The site on this target, a nucleotidyltransferase domain-containing protein from unclassified Mesorhizobium, sets a mixed chemical problem. Greasy and aromatic side chains (Leu59, Tyr63, Phe81, Phe97) lie among acidic ones (Asp47, Asp49, Glu70) and basic ones (Lys76, Lys90, Lys100), so a binder must bury nonpolar surface while placing each charge near its opposite. The structures here are models, and the outcomes come from predicted interface scores, not from measured affinities.

Target sequence: MQSTAHFSLKNQIPTEPLRELLSHFHSIKSAFVYGSVAKGTDTERSDIDLMVVGDNLNLSELYSAAQNAELRLGRKVSPTFLSPEEWQRKASQKGSFVRKVSTLPKIFLIGSEKDLQAWASKN

The starting binder was an 85-residue minibinder that met the target with two helices. On helix 1, Arg18, Arg22 and Arg25 lay near target Tyr63, Gln67 and Glu70, while Asp29 sat close to target Asp47, a pairing of like charges. On helix 2, Glu39 paired with Lys90, Arg44 paired with Asp49, and Tyr51 packed against Leu59, Ser60 and Tyr63.

Starting binder sequence: QEARRRRREERYRQELERIQRRLQRLLDDYEDGEEYDREQMRHRLNGLAEYFVDIAQEVQPAVSNLEPEVRRIRRALDELRRALQ

The first round tested Gln40→Arg on helix 2. Gln40 had hydrogen-bonded to target Tyr34 and packed on Phe97. The binder with Gln40→Arg was predicted to bind the target more avidly than the starting design, and it became the best design so far. In the model, Arg40 kept the packing on Phe97 and formed a salt bridge with Asp49. The likely reason is that a positive charge suits this acidic spot better than a neutral amide.

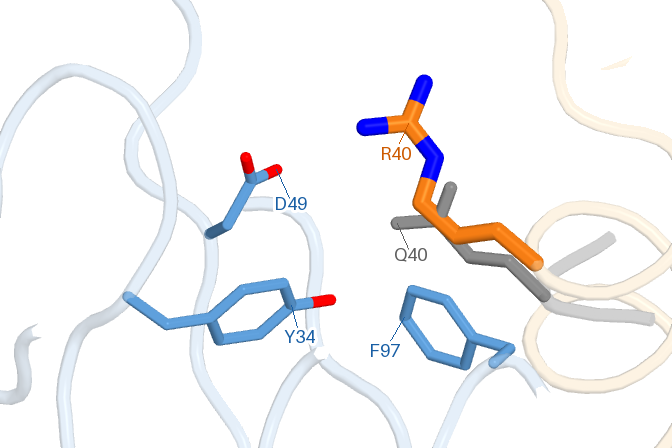
Gln40→Arg, with the old side chain in gray, the new one in orange and target residues Tyr34, Asp49 and Phe97 in blue. Only one of the repeated predictions is pictured each time, with dashes for its possible hydrogen bonds; the text counts only contacts that most of the models share.

The next round paired two helix 2 substitutions, Arg44→His and Tyr51→Asp. Arg44 by then made only glancing contact with target Tyr63, Ser78, Pro79 and Thr80, while Tyr51 packed on Leu59, Ser60 and Tyr63. Predicted binding went down, by a large margin, and the pair was dropped. The model could not place the variant reliably, so its new contacts are unknown. Replacing an aromatic ring with a small acid beside Leu59 and Tyr63 probably hurt, but the two changes were not separated.

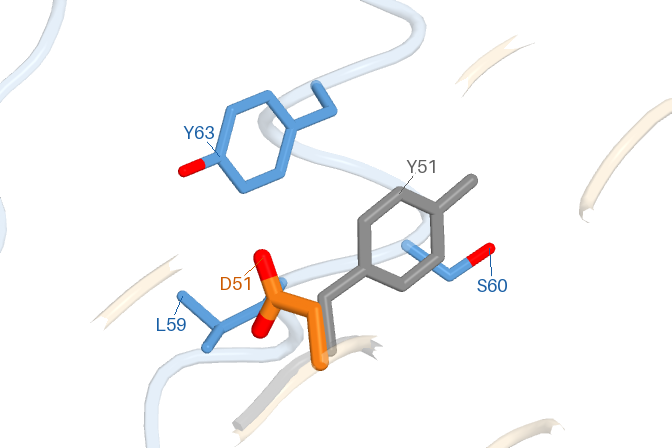
Tyr51→Asp, laid onto the earlier design's pose, near target residues Leu59, Ser60 and Tyr63.

Arg44→Gln was then tried alone, again replacing a side chain with only light contacts. The predicted effect on binding was neutral, and the best design so far was kept. Gln44 hydrogen-bonded to and packed on target Thr80, and Asp29 was no longer close to Asp47. A neutral polar side chain apparently suited this polar edge about as well as the arginine.

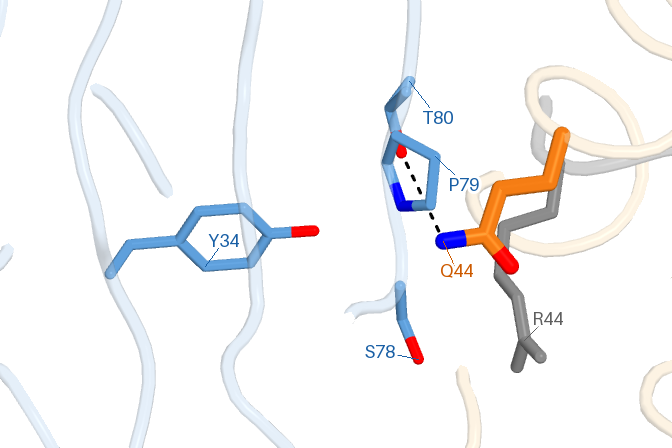
Arg44→Gln, near target residues Tyr34, Ser78, Pro79 and Thr80.

On helix 1, the following round made the substitution Arg22→Glu. Arg22 had packed on target Tyr63, formed a salt bridge with Glu70 and hydrogen-bonded to the backbone of Val77. The variant was thought to leave the binder less able to bind the target, and it was not carried forward. Glu22 still packed on Tyr63 but now sat near Glu70, and the resulting repulsion between acids is the probable cause. A salt bridge gained between Glu39 and Lys90 did not make up for it.

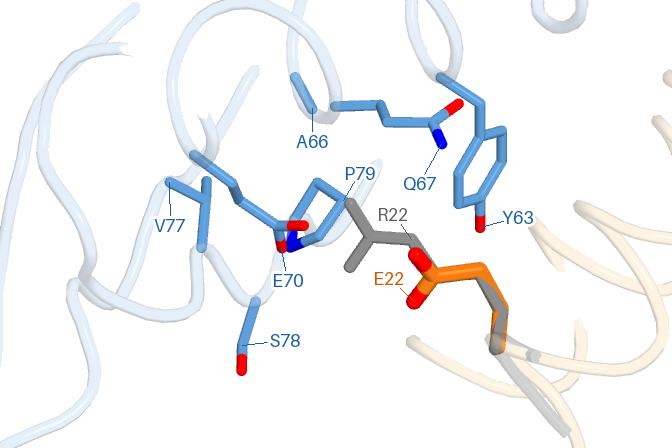
Arg22→Glu, near target residues including Tyr63, Glu70 and Val77.

Tyr36→Ile came next, at a helix 2 position with no steady contact to the target. The variant was predicted to bind about as tightly as the best design so far, which stayed in place. Ile36 made no steady contact either, which fits the absence of a change.

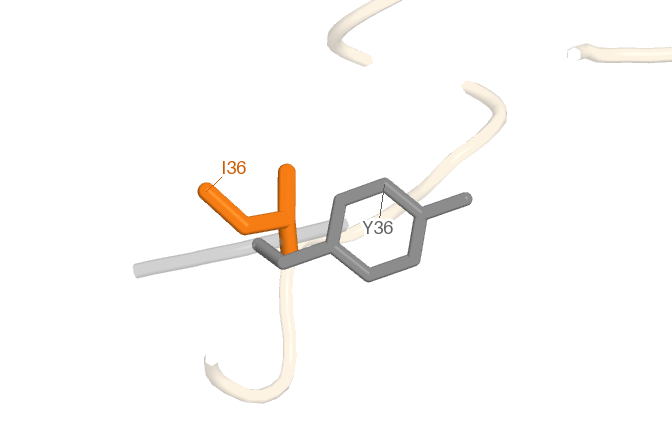
Tyr36→Ile, with no target residue close enough to be drawn.

In the next round, His43→Ile altered a helix 2 residue that packed on target Thr80, Lys90 and Phe97. The binder with this substitution was expected to bind as avidly as the best design so far, and it was set aside. Ile43 packed on Thr80, Leu82 and Lys90. Nearby, Arg40 lost its salt bridge with Asp49 while Arg44 gained one, along with hydrogen bonds to Tyr34 and the backbone of Ser78. The exchange of one arginine for another at Asp49 may explain the even result.

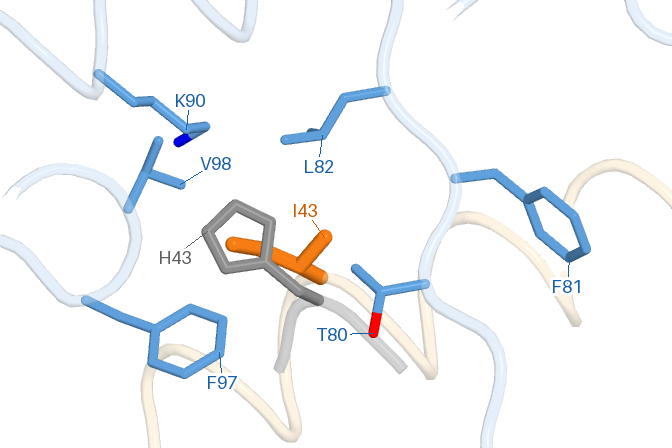
His43→Ile, near target residues including Thr80, Leu82, Lys90 and Phe97.

Arg25→Tyr on helix 1 and Gly47→Trp on helix 2 were then made together. Arg25 had formed a salt bridge with target Glu70 and packed on Lys76, despite their like charges; Gly47 had only brushed Leu59 and Tyr63. Predicted binding went down sharply, and neither change was kept. Tyr25 hydrogen-bonded to Glu70, and Trp47 packed on Leu59 and Phe81, yet Arg18 lost its hydrogen bond to Gln67 and His43 its packing on Thr80. Loss of the charge pair with Glu70 and the bulk of the tryptophan are both plausible causes, and this round cannot tell them apart.

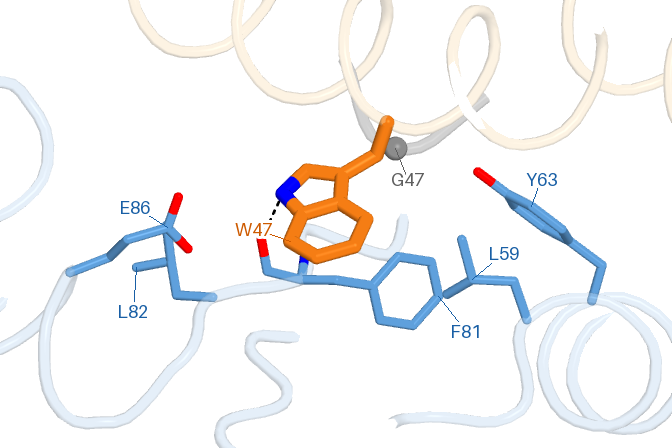
Gly47→Trp, near target residues including Leu59, Tyr63 and Phe81.

Another pair followed, Arg18→Lys on helix 1 and Glu50→Ala on helix 2. Arg18 had packed on target Tyr63 and Ser64 and hydrogen-bonded to Gln67; Glu50 had packed on Leu59. The predicted effect on binding was negative, and the best design so far was unchanged. Lys18 kept only a hydrogen bond to Ser64, and Ala50 scarcely reached Leu59. Reduced contact at both positions is the likely reason, with the shares unresolved.

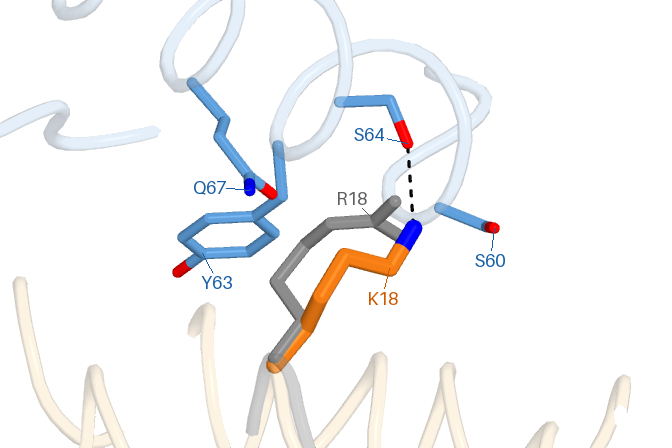
Arg18→Lys, near target residues Ser60, Tyr63, Ser64 and Gln67.

The next round combined Glu15→Asp on helix 1 with Leu48→Ser on helix 2. Glu15 had hydrogen-bonded to target Ser60, and the backbone of residue 48 to Tyr63. The double variant was thought to leave the binder far less able to bind the target, and it was rejected. Both hydrogen bonds survived in the model, so the contacts do not explain the drop. The loss of a nonpolar side chain at position 48 is one possibility, but it was not tested alone.

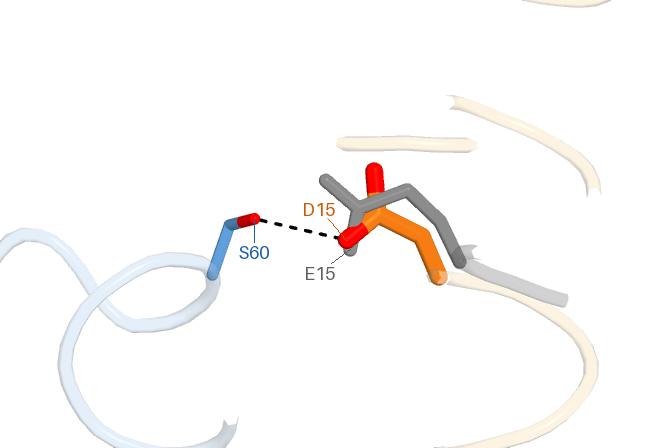
Glu15→Asp, near target residue Ser60.

Arg40→Leu and Glu50→Val, both on helix 2, were tried next. Arg40 had paired with target Asp49 and packed on Phe97, and Glu50 had packed on Leu59. The pair was predicted to bind about as tightly as the best design so far, so nothing was carried forward. Leu40 packed on Thr80 and Phe97, Val50 still packed on Leu59, and Glu39 gained a salt bridge with Lys90. Nonpolar packing may have offset the lost charge pair.

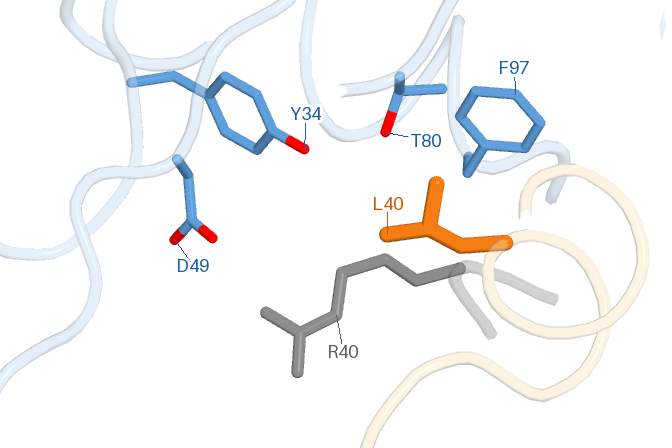
Arg40→Leu, near target residues Tyr34, Asp49, Thr80 and Phe97.

Arg25→Asn then tested position 25 by itself, where the arginine paired with target Glu70 and packed on Lys76. The binder with Arg25→Asn was expected to bind less avidly than the best design so far, and it was discarded. Asn25 only grazed Lys76. A short, neutral side chain could not replace the charge pair with Glu70, which probably accounts for the loss.

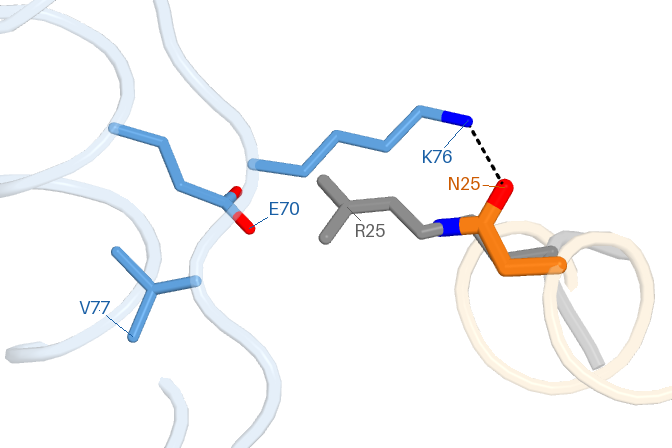
Arg25→Asn, near target residues Glu70, Lys76 and Val77.

Two neighbors on helix 2 were changed next, with Glu39→Lys and Arg40→Glu. Glu39 had packed on target Ser96 and Phe97 and hydrogen-bonded to the backbone of Phe97; Arg40 had paired with Asp49 and packed on Phe97. Predicted binding went down by a large margin, and the best design so far stood. No reliable placement emerged for the variant. Both charges had been reversed, probably setting lysine against Lys90 and glutamate against Asp49.

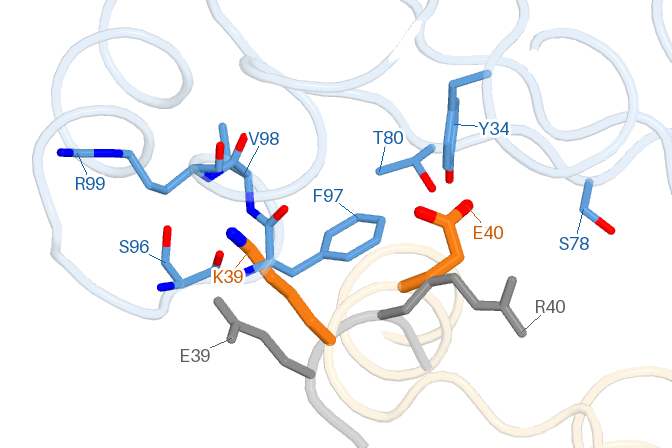
Glu39→Lys and Arg40→Glu, laid onto the earlier design's pose, near target residues including Tyr34, Thr80, Ser96 and Phe97.

The following round joined Arg22→Phe on helix 1 with Asp37→Glu on helix 2. Arg22 had packed on target Tyr63, paired with Glu70 and hydrogen-bonded to the backbone of Val77, while Asp37 had lightly touched Phe97 and Lys100. The predicted effect on binding was positive, and both substitutions were carried forward in a new best design. Phe22 packed on Tyr63 and Pro79, and Glu37 made no steady contact. Arg25 gained a hydrogen bond to the backbone of Val77, and Tyr36 now packed on Phe97. Aromatic packing at position 22 is the likelier source of the gain, though the pair was never split.

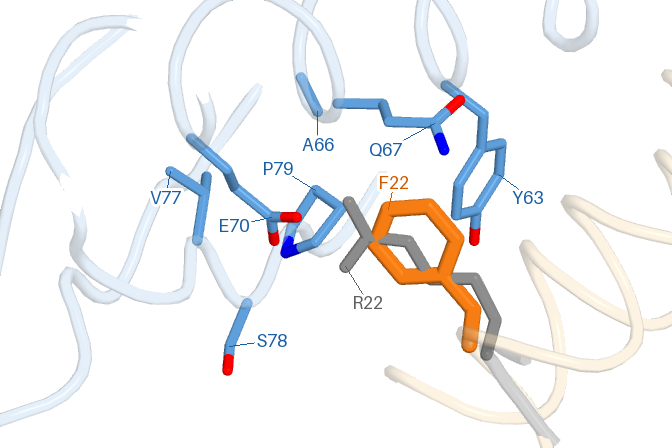
Arg22→Phe, near target residues including Tyr63, Glu70, Val77 and Pro79.

From this new design, Asn46→Lys and Gly47→Asn were made together on helix 2. Asn46 had no steady contact, and Gly47 only brushed target Leu59, Tyr63 and Phe81. The variant was thought to leave the binder just as able to bind the target, and it was not adopted. Lys46 formed a salt bridge with Glu86, and Asn47 packed on Tyr63 and Phe81 and hydrogen-bonded to the backbone of Phe81. Against that, Leu48 lost its backbone hydrogen bond to Tyr63 and Glu50 its packing on Leu59, so gains and losses may have cancelled.

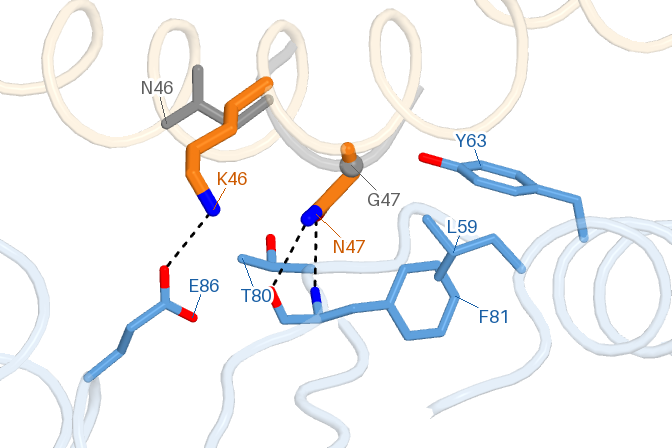
Asn46→Lys and Gly47→Asn, near target residues including Tyr63, Phe81 and Glu86.

Arg44→Gln was repeated in the new background, where Arg44 packed on target Ser78. It was predicted to bind about as tightly as the best design so far, which remained in place. Gln44 again hydrogen-bonded to and packed on Thr80, while His43 lost its packing there. One contact with Thr80 seems to have replaced another.

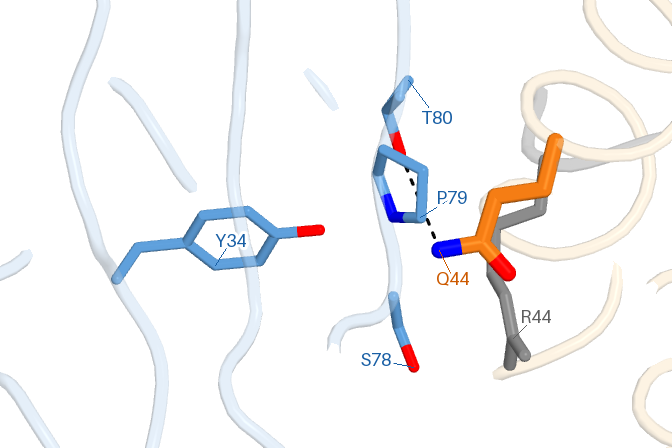
Arg44→Gln in the newer design, near target residues Tyr34, Ser78, Pro79 and Thr80.

Ala3→Asn and Arg21→Met, both on helix 1, formed the next pair. Ala3 had no steady contact, and Arg21 only skimmed target Gln67. The double variant was expected to bind as avidly as the best design so far, and it was left out. Asn3 stayed clear of the target and Met21 packed on Gln67, a modest contact that probably added little.

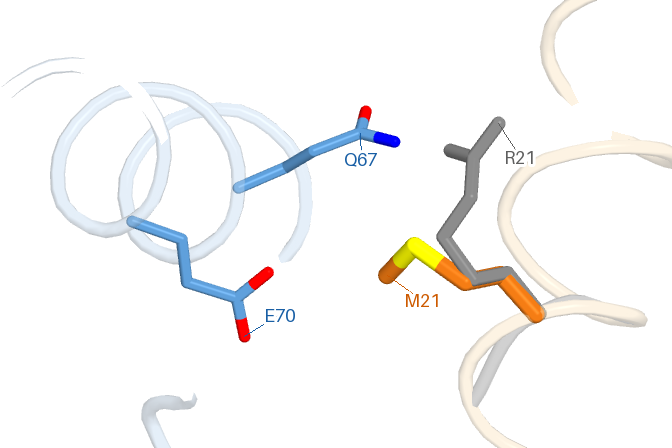
Arg21→Met, near target residues Gln67 and Glu70.

Arg4→Val on helix 1 was then combined with Gly47→Asn on helix 2. Arg4 had no steady contact, and Gly47 had its same faint touches. Predicted binding stayed put, and neither substitution was kept. Val4 remained without contact, while Asn47 packed on target Phe81 and hydrogen-bonded to its backbone. Glu39 gained a salt bridge with Lys90, but Arg40 lost its own with Asp49, a trade that could leave the balance even.

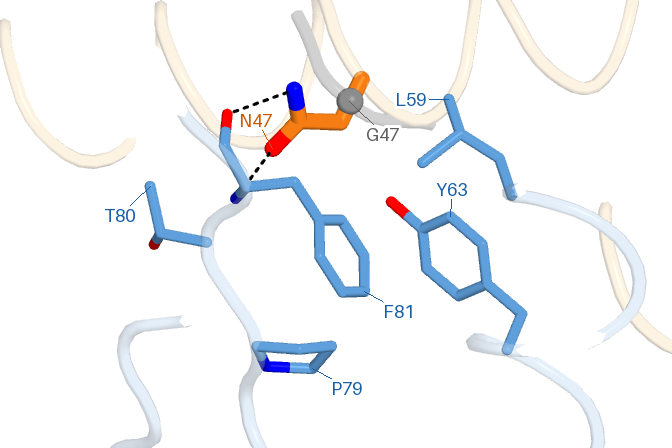
Gly47→Asn, made alongside Arg4→Val, near target residues including Leu59, Tyr63 and Phe81.

Gly47→Asn was also tested alone, from the same glycine with its slight contacts. The predicted effect on binding was neutral, and the design was not replaced. Asn47 made the same contacts with target Phe81, and Arg44 gained a salt bridge with Asp49 and hydrogen bonds to Tyr34 and the backbone of Ser78. The contacts do not show why these additions brought no predicted gain.

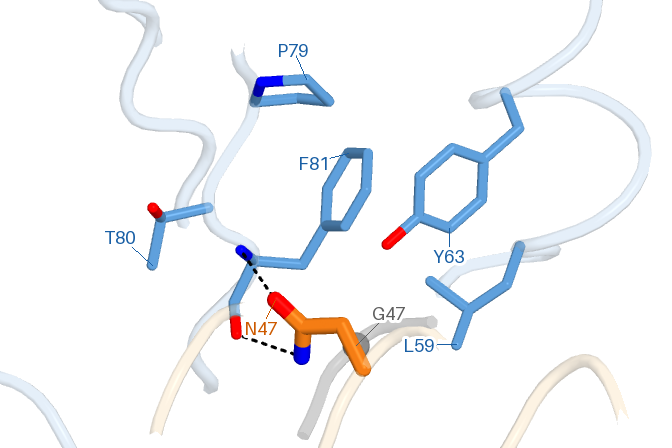
Gly47→Asn alone, near target residues including Leu59, Tyr63, Thr80 and Phe81.

The best design overall therefore carried Gln40→Arg, Arg22→Phe and Asp37→Glu, and it was predicted to bind far better than the starting binder.

Final binder sequence: QEARRRRREERYRQELERIQRFLQRLLDDYEDGEEYERERMRHRLNGLAEYFVDIAQEVQPAVSNLEPEVRRIRRALDELRRALQ

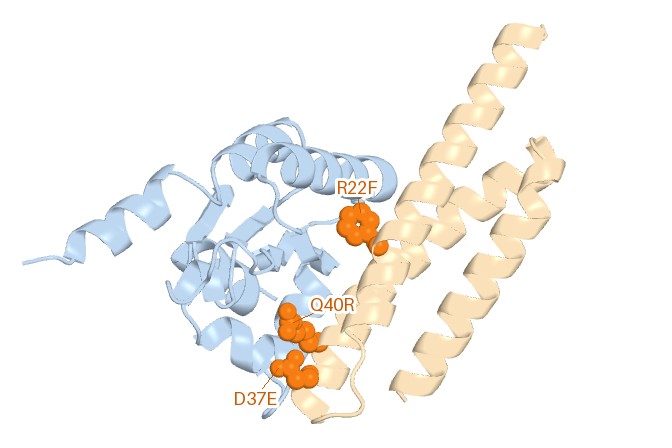
The whole final complex, with the target in pale blue, the binder in pale orange and the side chains that differ from the start as orange spheres.

The predictions favor a binder that sorts its chemistry by position. On helix 1, position 25 called for arginine facing target Glu70: asparagine alone was worse, and tyrosine was far worse in a pair. Position 22, beside Tyr63 and Pro79, appeared to favor an aromatic side chain, although phenylalanine arrived with a second change; glutamate there, near Glu70, was unfavorable. Arginine at position 18 is the safer choice, since lysine appeared only in a weaker pair.

On helix 2, arginine at position 40 was favored over glutamine, and leucine held even when paired with valine at position 50. An acid at position 40 is best avoided near Asp49, as is a lysine at position 39 near Lys90, though those two reversals were tested only together. Tyrosine at position 51 and leucine at position 48 are worth keeping, with the caution that their replacements also came in pairs. Position 43 accepted histidine or isoleucine, position 44 accepted arginine or glutamine, and position 47 accepted glycine or asparagine, while tryptophan at 47 appeared only in a much weaker pair. Positions with little or no contact, such as 3, 4, 21 and 46, offered no predicted gain when changed. Extra contacts alone were no guarantee of improvement; the predictions favored matched charges at the acidic spots and nonpolar packing against the aromatic ones.